# Substitutions in a minibinder against a DUF3291 domain-containing protein

A methionine on a strand of the target, a DUF3291 domain-containing protein, lay amid the leucines, aromatic residues and polar loops of the binding site. A 75-residue minibinder faced this site mainly through helix 1, with support from helix 3. All structures and changes in binding were computed, and none was measured.

Target sequence: MPADRSPAYEVHYTWTPIQLLSGAVARRLVAFRVDHQGVTLGGAPAKYARQTAFVPWRDIEAVVLWQQKTAALSPMNYVGLRRRPGAPQLPGANSALSREQTGRLAPHIDHDVFLASRHINLWKLDRGRLAEALETFAPGVAVEEVSNT

Starting binder: ESFIQGKVKFMGEEVKPAYFQAELKNGGKPTEDFEKVYQEFKKLYKELRRKGDNVSEKEFKRLIELSAKLLKMND

This is the structural model for those sequences.
Amino acid sequence: MPADRSPAYEVHYTWTPIQLLSGAVARRLVAFRVDHQGVTLGGAPAKYARQTAFVPWRDIEAVVLWQQKTAALSPMNYVGLRRRPGAPQLPGANSALSREQTGRLAPHIDHDVFLASRHINLWKLDRGRLAEALETFAPGVAVEEVSNT
Amino acid sequence: ESFIQGKVKFMGEEVKPAYFQAELKNGGKPTEDFEKVYQEFKKLYKELRRKGDNVSEKEFKRLIELSAKLLKMND
């Protein structure tokens, strides 16, 4: 099946928090999408338009699944992208953080990968469907896994 | 899981990355003001998760206020 005609792997947030809490009509927001053009990294629901990023396949070297420990709560799971050198800056909650700031708490993850990552929160990543989508749309792109230890 | 418990659980999940962002911005530890509000949120969150469907409107509204404050403090 040609890649441009294959169905995308698209996942929505299970809850639209601010819209539901404010009583606004909820719209299903894309948390993560893999299609023939590239990868969509959904922004936090409260700041969705400002923080949502799209990365074309020409900029993507790998998908990185990683975990972050924090003192306050259970570990957080992330999906991110390792991108080619010189790829443009992405919007996101952490786009203003320096290498020193990210390296202090997340030395196991490259700064540029950190900035191209999203917390897997209020949605679930299906690894089988991700692998199928990558094989279909970007067969040269691997999934790399990194634990926080 | 009930509708109200789904909303309570959701607020816990929104606050988690806010705490990590506070750590990132402040040299590995949130500010004292952030930590104080977080501890109030955490205490109330745990209590409301235990109550099942017995969460009052007042308690729920307070949890919303605390979560919004934590998110704003990171702006």

Each round altered the reference, meaning the best binder so far, and was judged against it.

## 1. p.Met11Ile + p.Lys16Leu

In binder helix 1, Met11 had no stable target contact, while Lys16 lay against target Leu73 and Met76 and hydrogen-bonded to Ser74. The variant was a keeper, predicted to bind far better, and became the reference.

Binder Leu16 touched target Ala72, Leu73 and Met76, and Ile11 made no lasting contact. Binder Lys7 and Phe10 gained target Leu20, and Phe10 also reached target Trp15, although binder Glu13 lost its backbone hydrogen bond to target Asn121. The added nonpolar packing may have helped, but this round did not separate the substitutions.

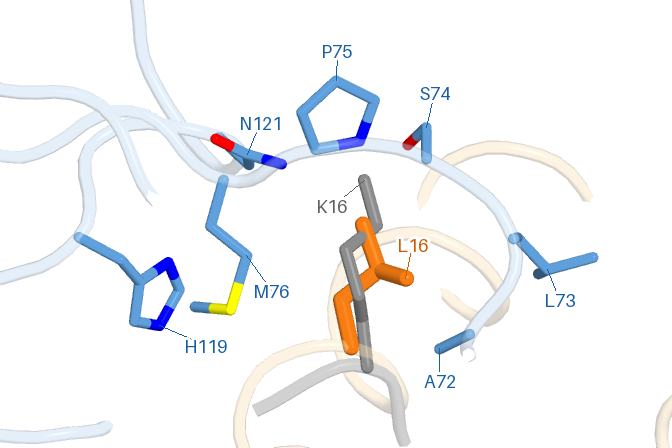
The p.Lys16Leu site, with the old side chain gray, the new one orange, and target residues including Ala72, Leu73, Ser74 and Met76 blue. The close-ups each come from a single predicted structure, whose polar contacts are dashed; the discussion ignores those that don't recur across predictions.

## 2. p.Phe3Ser + p.Lys7Tyr

Early in binder helix 1, Phe3 and Lys7 both rested on target Trp15, and the lysine also met target Leu20. The substitutions reduced predicted affinity and were discarded.

Binder Ser3 had no stable partner, and Tyr7 touched target Pro17 instead. Giving up packing around target Trp15 and Leu20 was a plausible cause, though neither change was tested alone.

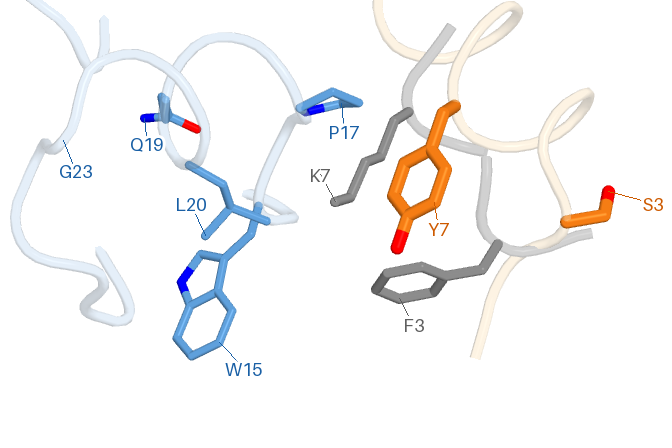
The p.Phe3Ser + p.Lys7Tyr sites with target Trp15, Pro17 and Leu20.

## 3. p.Glu13Lys + p.Leu24Met

Binder Glu13 lay against target Asn121, and Leu24, farther along helix 1, sat among target Leu97, Leu105 and Phe114. The pair was expected to weaken binding, so the reference stood.

Both new residues kept these partners, and binder Lys13 added a backbone hydrogen bond to target Asn121. Elsewhere, binder Phe10 lost target Leu20, and binder Glu23 lost its hydrogen bond to target Thr70. Either the charge reversal or the more flexible methionine could have been responsible.

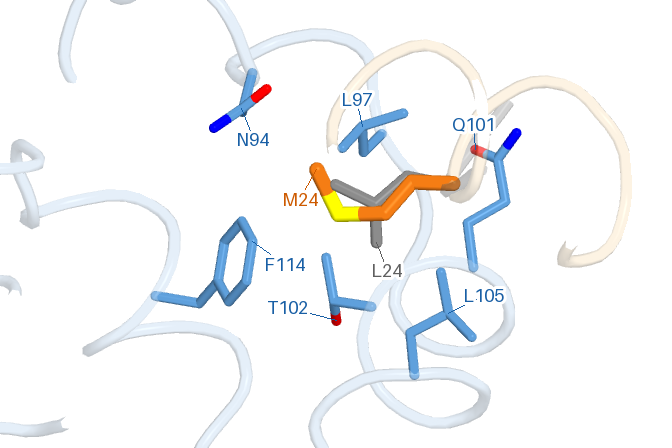
The p.Leu24Met site with target Leu97, Leu105 and Phe114.

## 4. p.Ile64His

Ile64, in binder helix 3, contacted target Leu21. With p.Ile64His, the modelled association seemed to improve, and the substitution was carried forward.

The histidine stayed against target Leu21, while binder Glu14 gained contact with target Leu122. A flat, partly polar ring may have suited this spot better than a branched hydrocarbon, but the local contacts gave no clear reason.

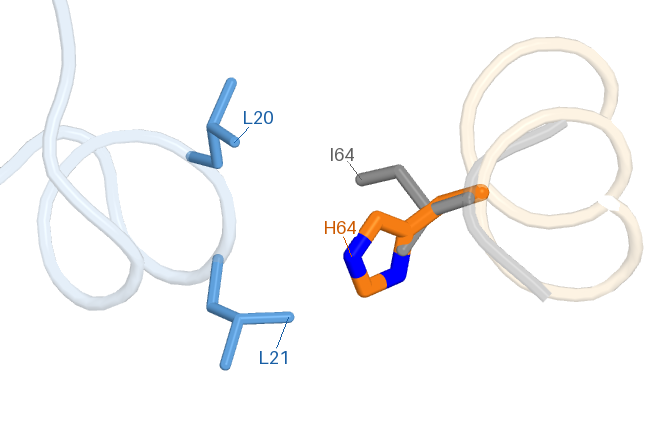
The p.Ile64His site with target Leu20 and Leu21.

## 5. p.Leu16Lys

This round restored the starting lysine in place of binder Leu16, which touched target Ala72, Leu73 and Met76. It amounted to a predicted upgrade to binding and entered the reference.

Binder Lys16 kept target Leu73 and Met76 and hydrogen-bonded to target Ser74 and the Pro75 backbone. Binder Glu13 also regained its backbone bond to target Asn121. Lysine probably suited this loop by combining a nonpolar stem with a polar tip. In hindsight, Ile11 was the likelier source of the gain in round 1.

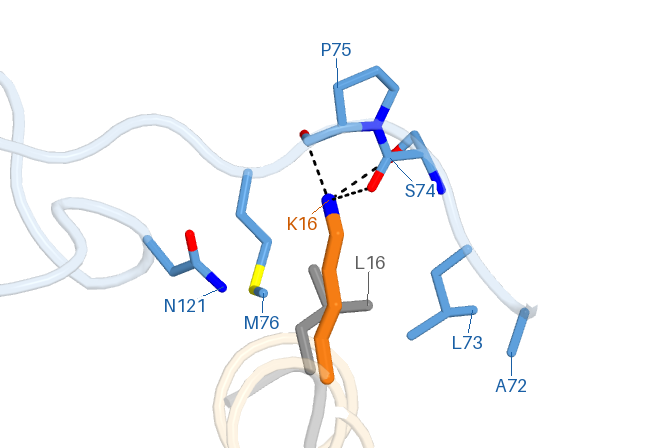
The p.Leu16Lys site with target Leu73, Ser74, Pro75 and Met76.

## 6. p.Glu23Phe

Glu23, in binder helix 1, only grazed target Leu105. The variant was predicted to bind far less tightly than the reference and was set aside.

Phenylalanine made the same marginal contact, so the interface did not explain the loss. The change may have exposed a hydrophobic ring while removing a useful charge.

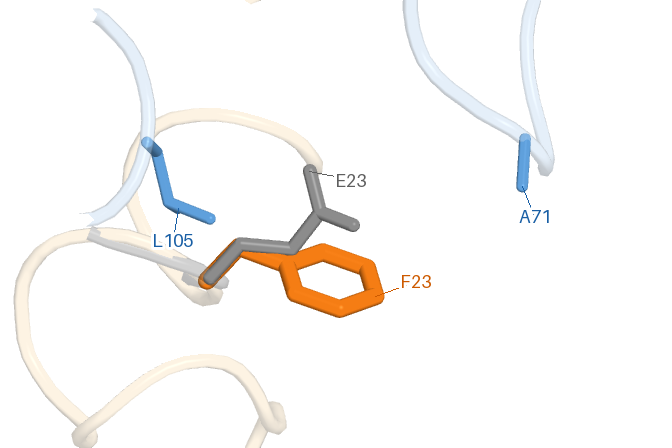
The p.Glu23Phe site with target Ala71 and Leu105.

## 7. p.Phe3Ile + p.Glu13Gln

In this reference, binder Phe3 had no persistent contact, while Glu13 engaged target Asn121 through packing and hydrogen bonds. The variant was dropped, with far worse computed binding.

Binder Ile3 also lacked a partner, and Gln13 kept only the backbone bond. Binder Glu14, Pro17 and Gln21 lost their links to target Leu122, Met76 and Ala93, respectively. This suggested a loosening along helix 1 that could not be assigned to either substitution.

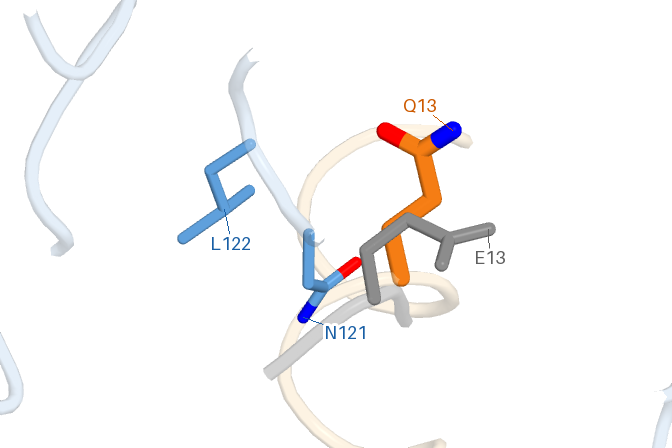
The p.Glu13Gln site with target Asn121 and Leu122.

## 8. p.Leu71Asp

Leu71, in binder helix 3, made no sustained contact with the target. The substitution greatly reduced predicted affinity, and the reference was unchanged.

The aspartate found no partner either. Binder Glu14 and Gln21 again lost their links to target Leu122 and Ala93, while binder Tyr19 and Glu23 gained target Ala71 and Thr70. An uncompensated charge in place of leucine may have shifted how the helices sat.

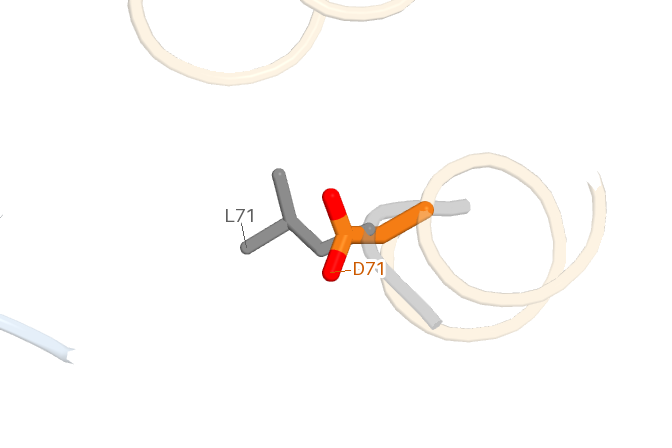
The p.Leu71Asp site, with no target residue near enough to be drawn.

## 9. p.Ser67Trp

Ser67, also in binder helix 3, had no regular target partner. Its replacement was expected to weaken binding sharply and was not retained.

Binder Trp67 did not engage the target. Binder Glu13 and Glu14 lost their packing against target Asn121 and Leu122, despite new hydrogen bonds at the interface. The bulky ring might have acted indirectly by crowding the binder's own fold.

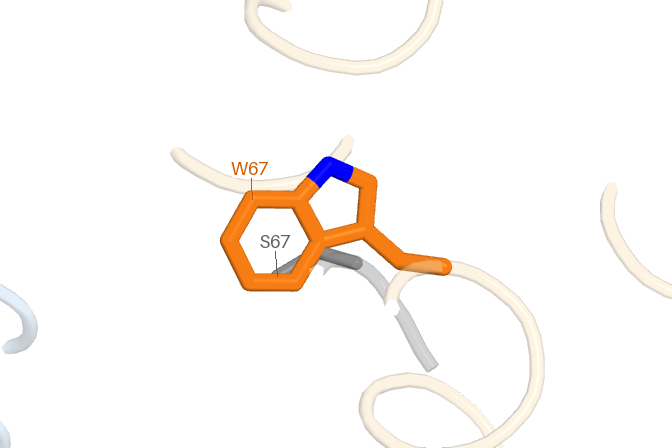
The p.Ser67Trp site, with no target residue within drawing range.

## 10. p.Gly27Glu

Gly27, in the loop after binder helix 1, brushed target Arg104. With p.Gly27Glu, the modelled association seemed to deteriorate severely, and glycine was kept.

The variant could not be placed reliably on the target, so its contacts were unknown. Although glutamate can pair with arginine, this loop may have needed a backbone shape that glycine adopts more easily.

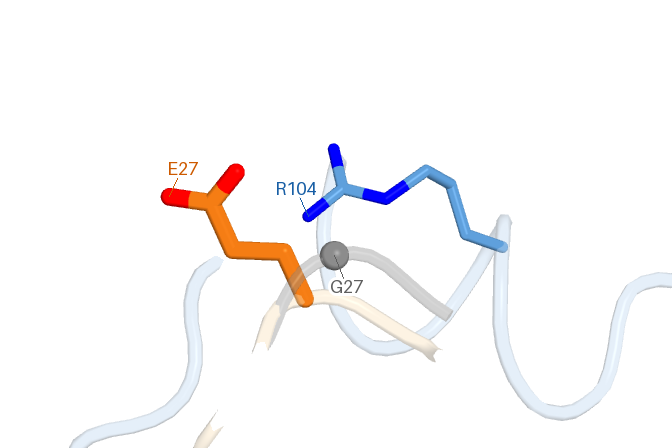
The p.Gly27Glu site with target Arg104.

## 11. p.Phe3Glu + p.Leu71Asp

Neither Phe3 in binder helix 1 nor Leu71 in helix 3 held a stable target contact. The pair represented a predicted upgrade to binding and became the reference.

Binder Asp71 now formed a salt bridge with target Lys47, and binder Glu3 lightly touched target Trp15. Binder Lys7 gained a hydrogen bond to the target Gln19 backbone, while binder Lys16 lost its bond to target Pro75. Since Asp71 alone had fared badly in round 8, Glu3 made the difference in that background, perhaps by favoring a pose that allowed the salt bridge. Glu3 was not tested without Asp71.

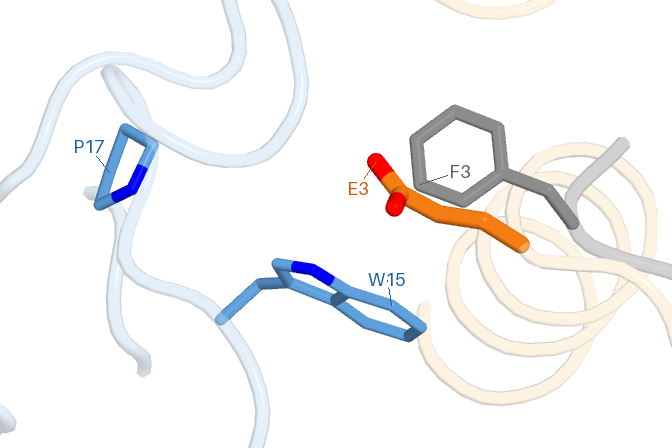
The p.Phe3Glu site with target Trp15 and Pro17.

## 12. p.Lys16Val + p.Glu23His

Binder Lys16 lay along target Leu73 and Met76 and bonded to Ser74, while binder Glu23 skimmed target Thr70 and Leu105. The variant was predicted to bind much less tightly than the reference and was rejected.

No dependable bound structure emerged. Valine is short, disfavors helices and lacks lysine's hydrogen-bonding tip, but removing the charge of binder Glu23 could also have mattered.

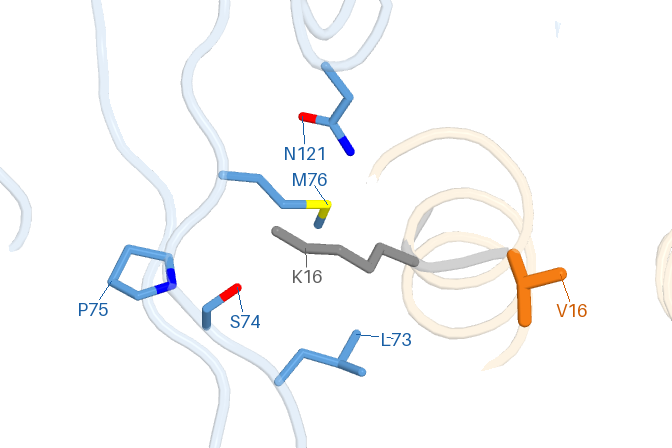
The p.Lys16Val site, with the variant laid onto the earlier design's pose, beside target Leu73, Ser74 and Met76.

## 13. p.Glu14Asp + p.Glu23Lys

In binder helix 1, Glu14 leaned on target Leu122, and Glu23 made glancing contact with target Thr70 and Leu105. This variant was dropped because its predicted binding was far worse.

Its pose was too uncertain to interpret. The shorter aspartate might have failed to reach target Leu122, and the lysine reversed a charge, but their effects could not be separated.

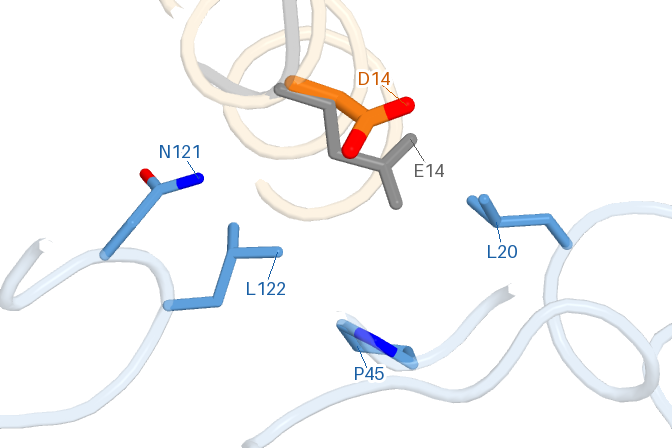
The p.Glu14Asp site with target Leu20, Pro45, Asn121 and Leu122.

## 14. p.Tyr19Phe + p.Phe20Val

Binder Tyr19 rested against target Ala72 and Leu73. Its helix 1 neighbor Phe20 nestled among target Gln68, Thr70, Met76, Tyr78, Leu105 and Phe114. The substitutions strongly reduced computed affinity and were discarded.

Binder Phe19 preserved the tyrosine's contacts, whereas Val20 reached only target Met76. Leaving this largely hydrophobic pocket underfilled was the likeliest cause, although the valine was not tested alone.

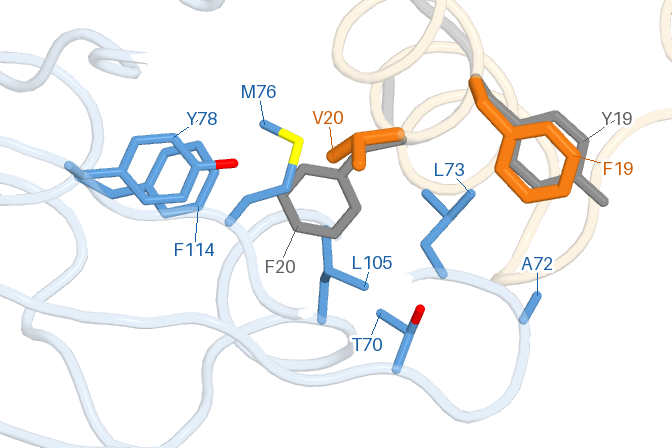
The p.Tyr19Phe + p.Phe20Val sites with target Ala72, Leu73, Met76, Tyr78 and Phe114.

## 15. p.Glu3Met + p.Phe20Trp

Binder Glu3 just reached target Trp15, and binder Phe20 occupied the pocket around target Met76. The pair was expected to weaken binding greatly, and the reference stood.

The modelling gave no trustworthy placement. Tryptophan may have been too large for the pocket, or losing binder Glu3 may have made Asp71 unfavorable again.

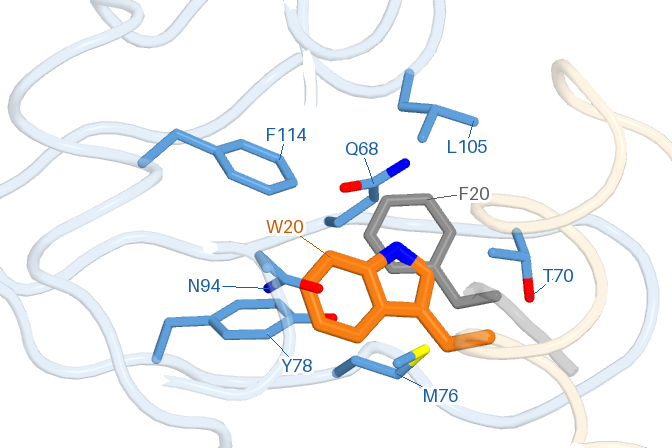
The p.Phe20Trp site with target Met76, Tyr78, Leu105 and Phe114.

## 16. p.Glu13Gln

Binder Glu13 met target Asn121 through packing and a backbone hydrogen bond. With p.Glu13Gln alone, the predicted association seemed to deteriorate, so glutamate stayed.

Glutamine kept both interactions, leaving no explanation in the contacts. Its similar size pointed to the missing negative charge, an inference consistent with rounds 3 and 7.

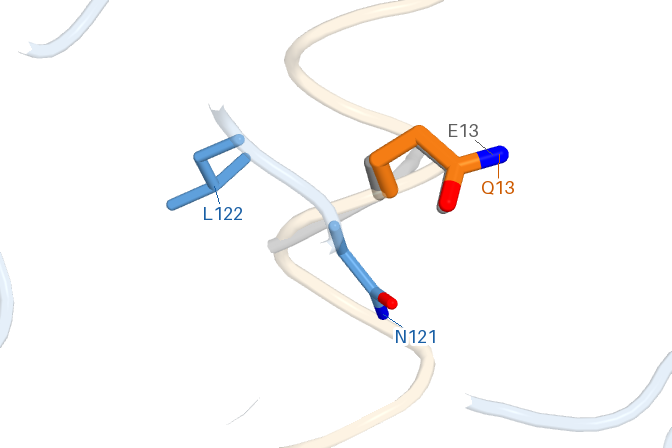
The p.Glu13Gln site beside target Asn121 and Leu122.

## Final design and target preferences

The best design came from round 11 and carried p.Phe3Glu + p.Met11Ile + p.Ile64His + p.Leu71Asp. It was predicted to bind far better than the start, with a confidently modelled interface.

Final binder: ESEIQGKVKFIGEEVKPAYFQAELKNGGKPTEDFEKVYQEFKKLYKELRRKGDNVSEKEFKRLHELSAKLDKMND

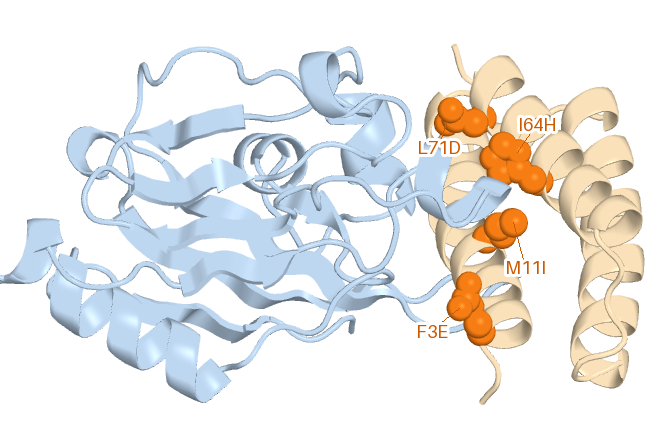
The whole final complex, with the target pale blue, the binder pale orange and side chains differing from the start shown as orange spheres.

The predictions favored an interface carried by nonpolar side chains on binder helix 1. Binder Phe20 filled the pocket around target Met76, and binder Leu24 covered target Leu97, Leu105 and Phe114. Binder Phe10, Ile11 and the Lys7 stem gathered around target Leu20, while the binder's Tyr19 ring lay on target Ala72 and Leu73.

Around this core, the models preferred polar residues: binder Lys16 for target Ser74, Glu13 for target Asn121, and His64 beside target Leu21. Binder Gln21 hydrogen-bonded to target Ala93 and Asn94. Binder Asp71 and Asp75 paired with target Lys47, although Asp71 was favored only alongside binder Glu3.

In the binder, the predictions argued against bulk at position 67 and glutamate at the Gly27 loop position. They also disfavored every variant that resized Phe20, shortened Glu14 or replaced Glu23, though most of that evidence came from paired substitutions.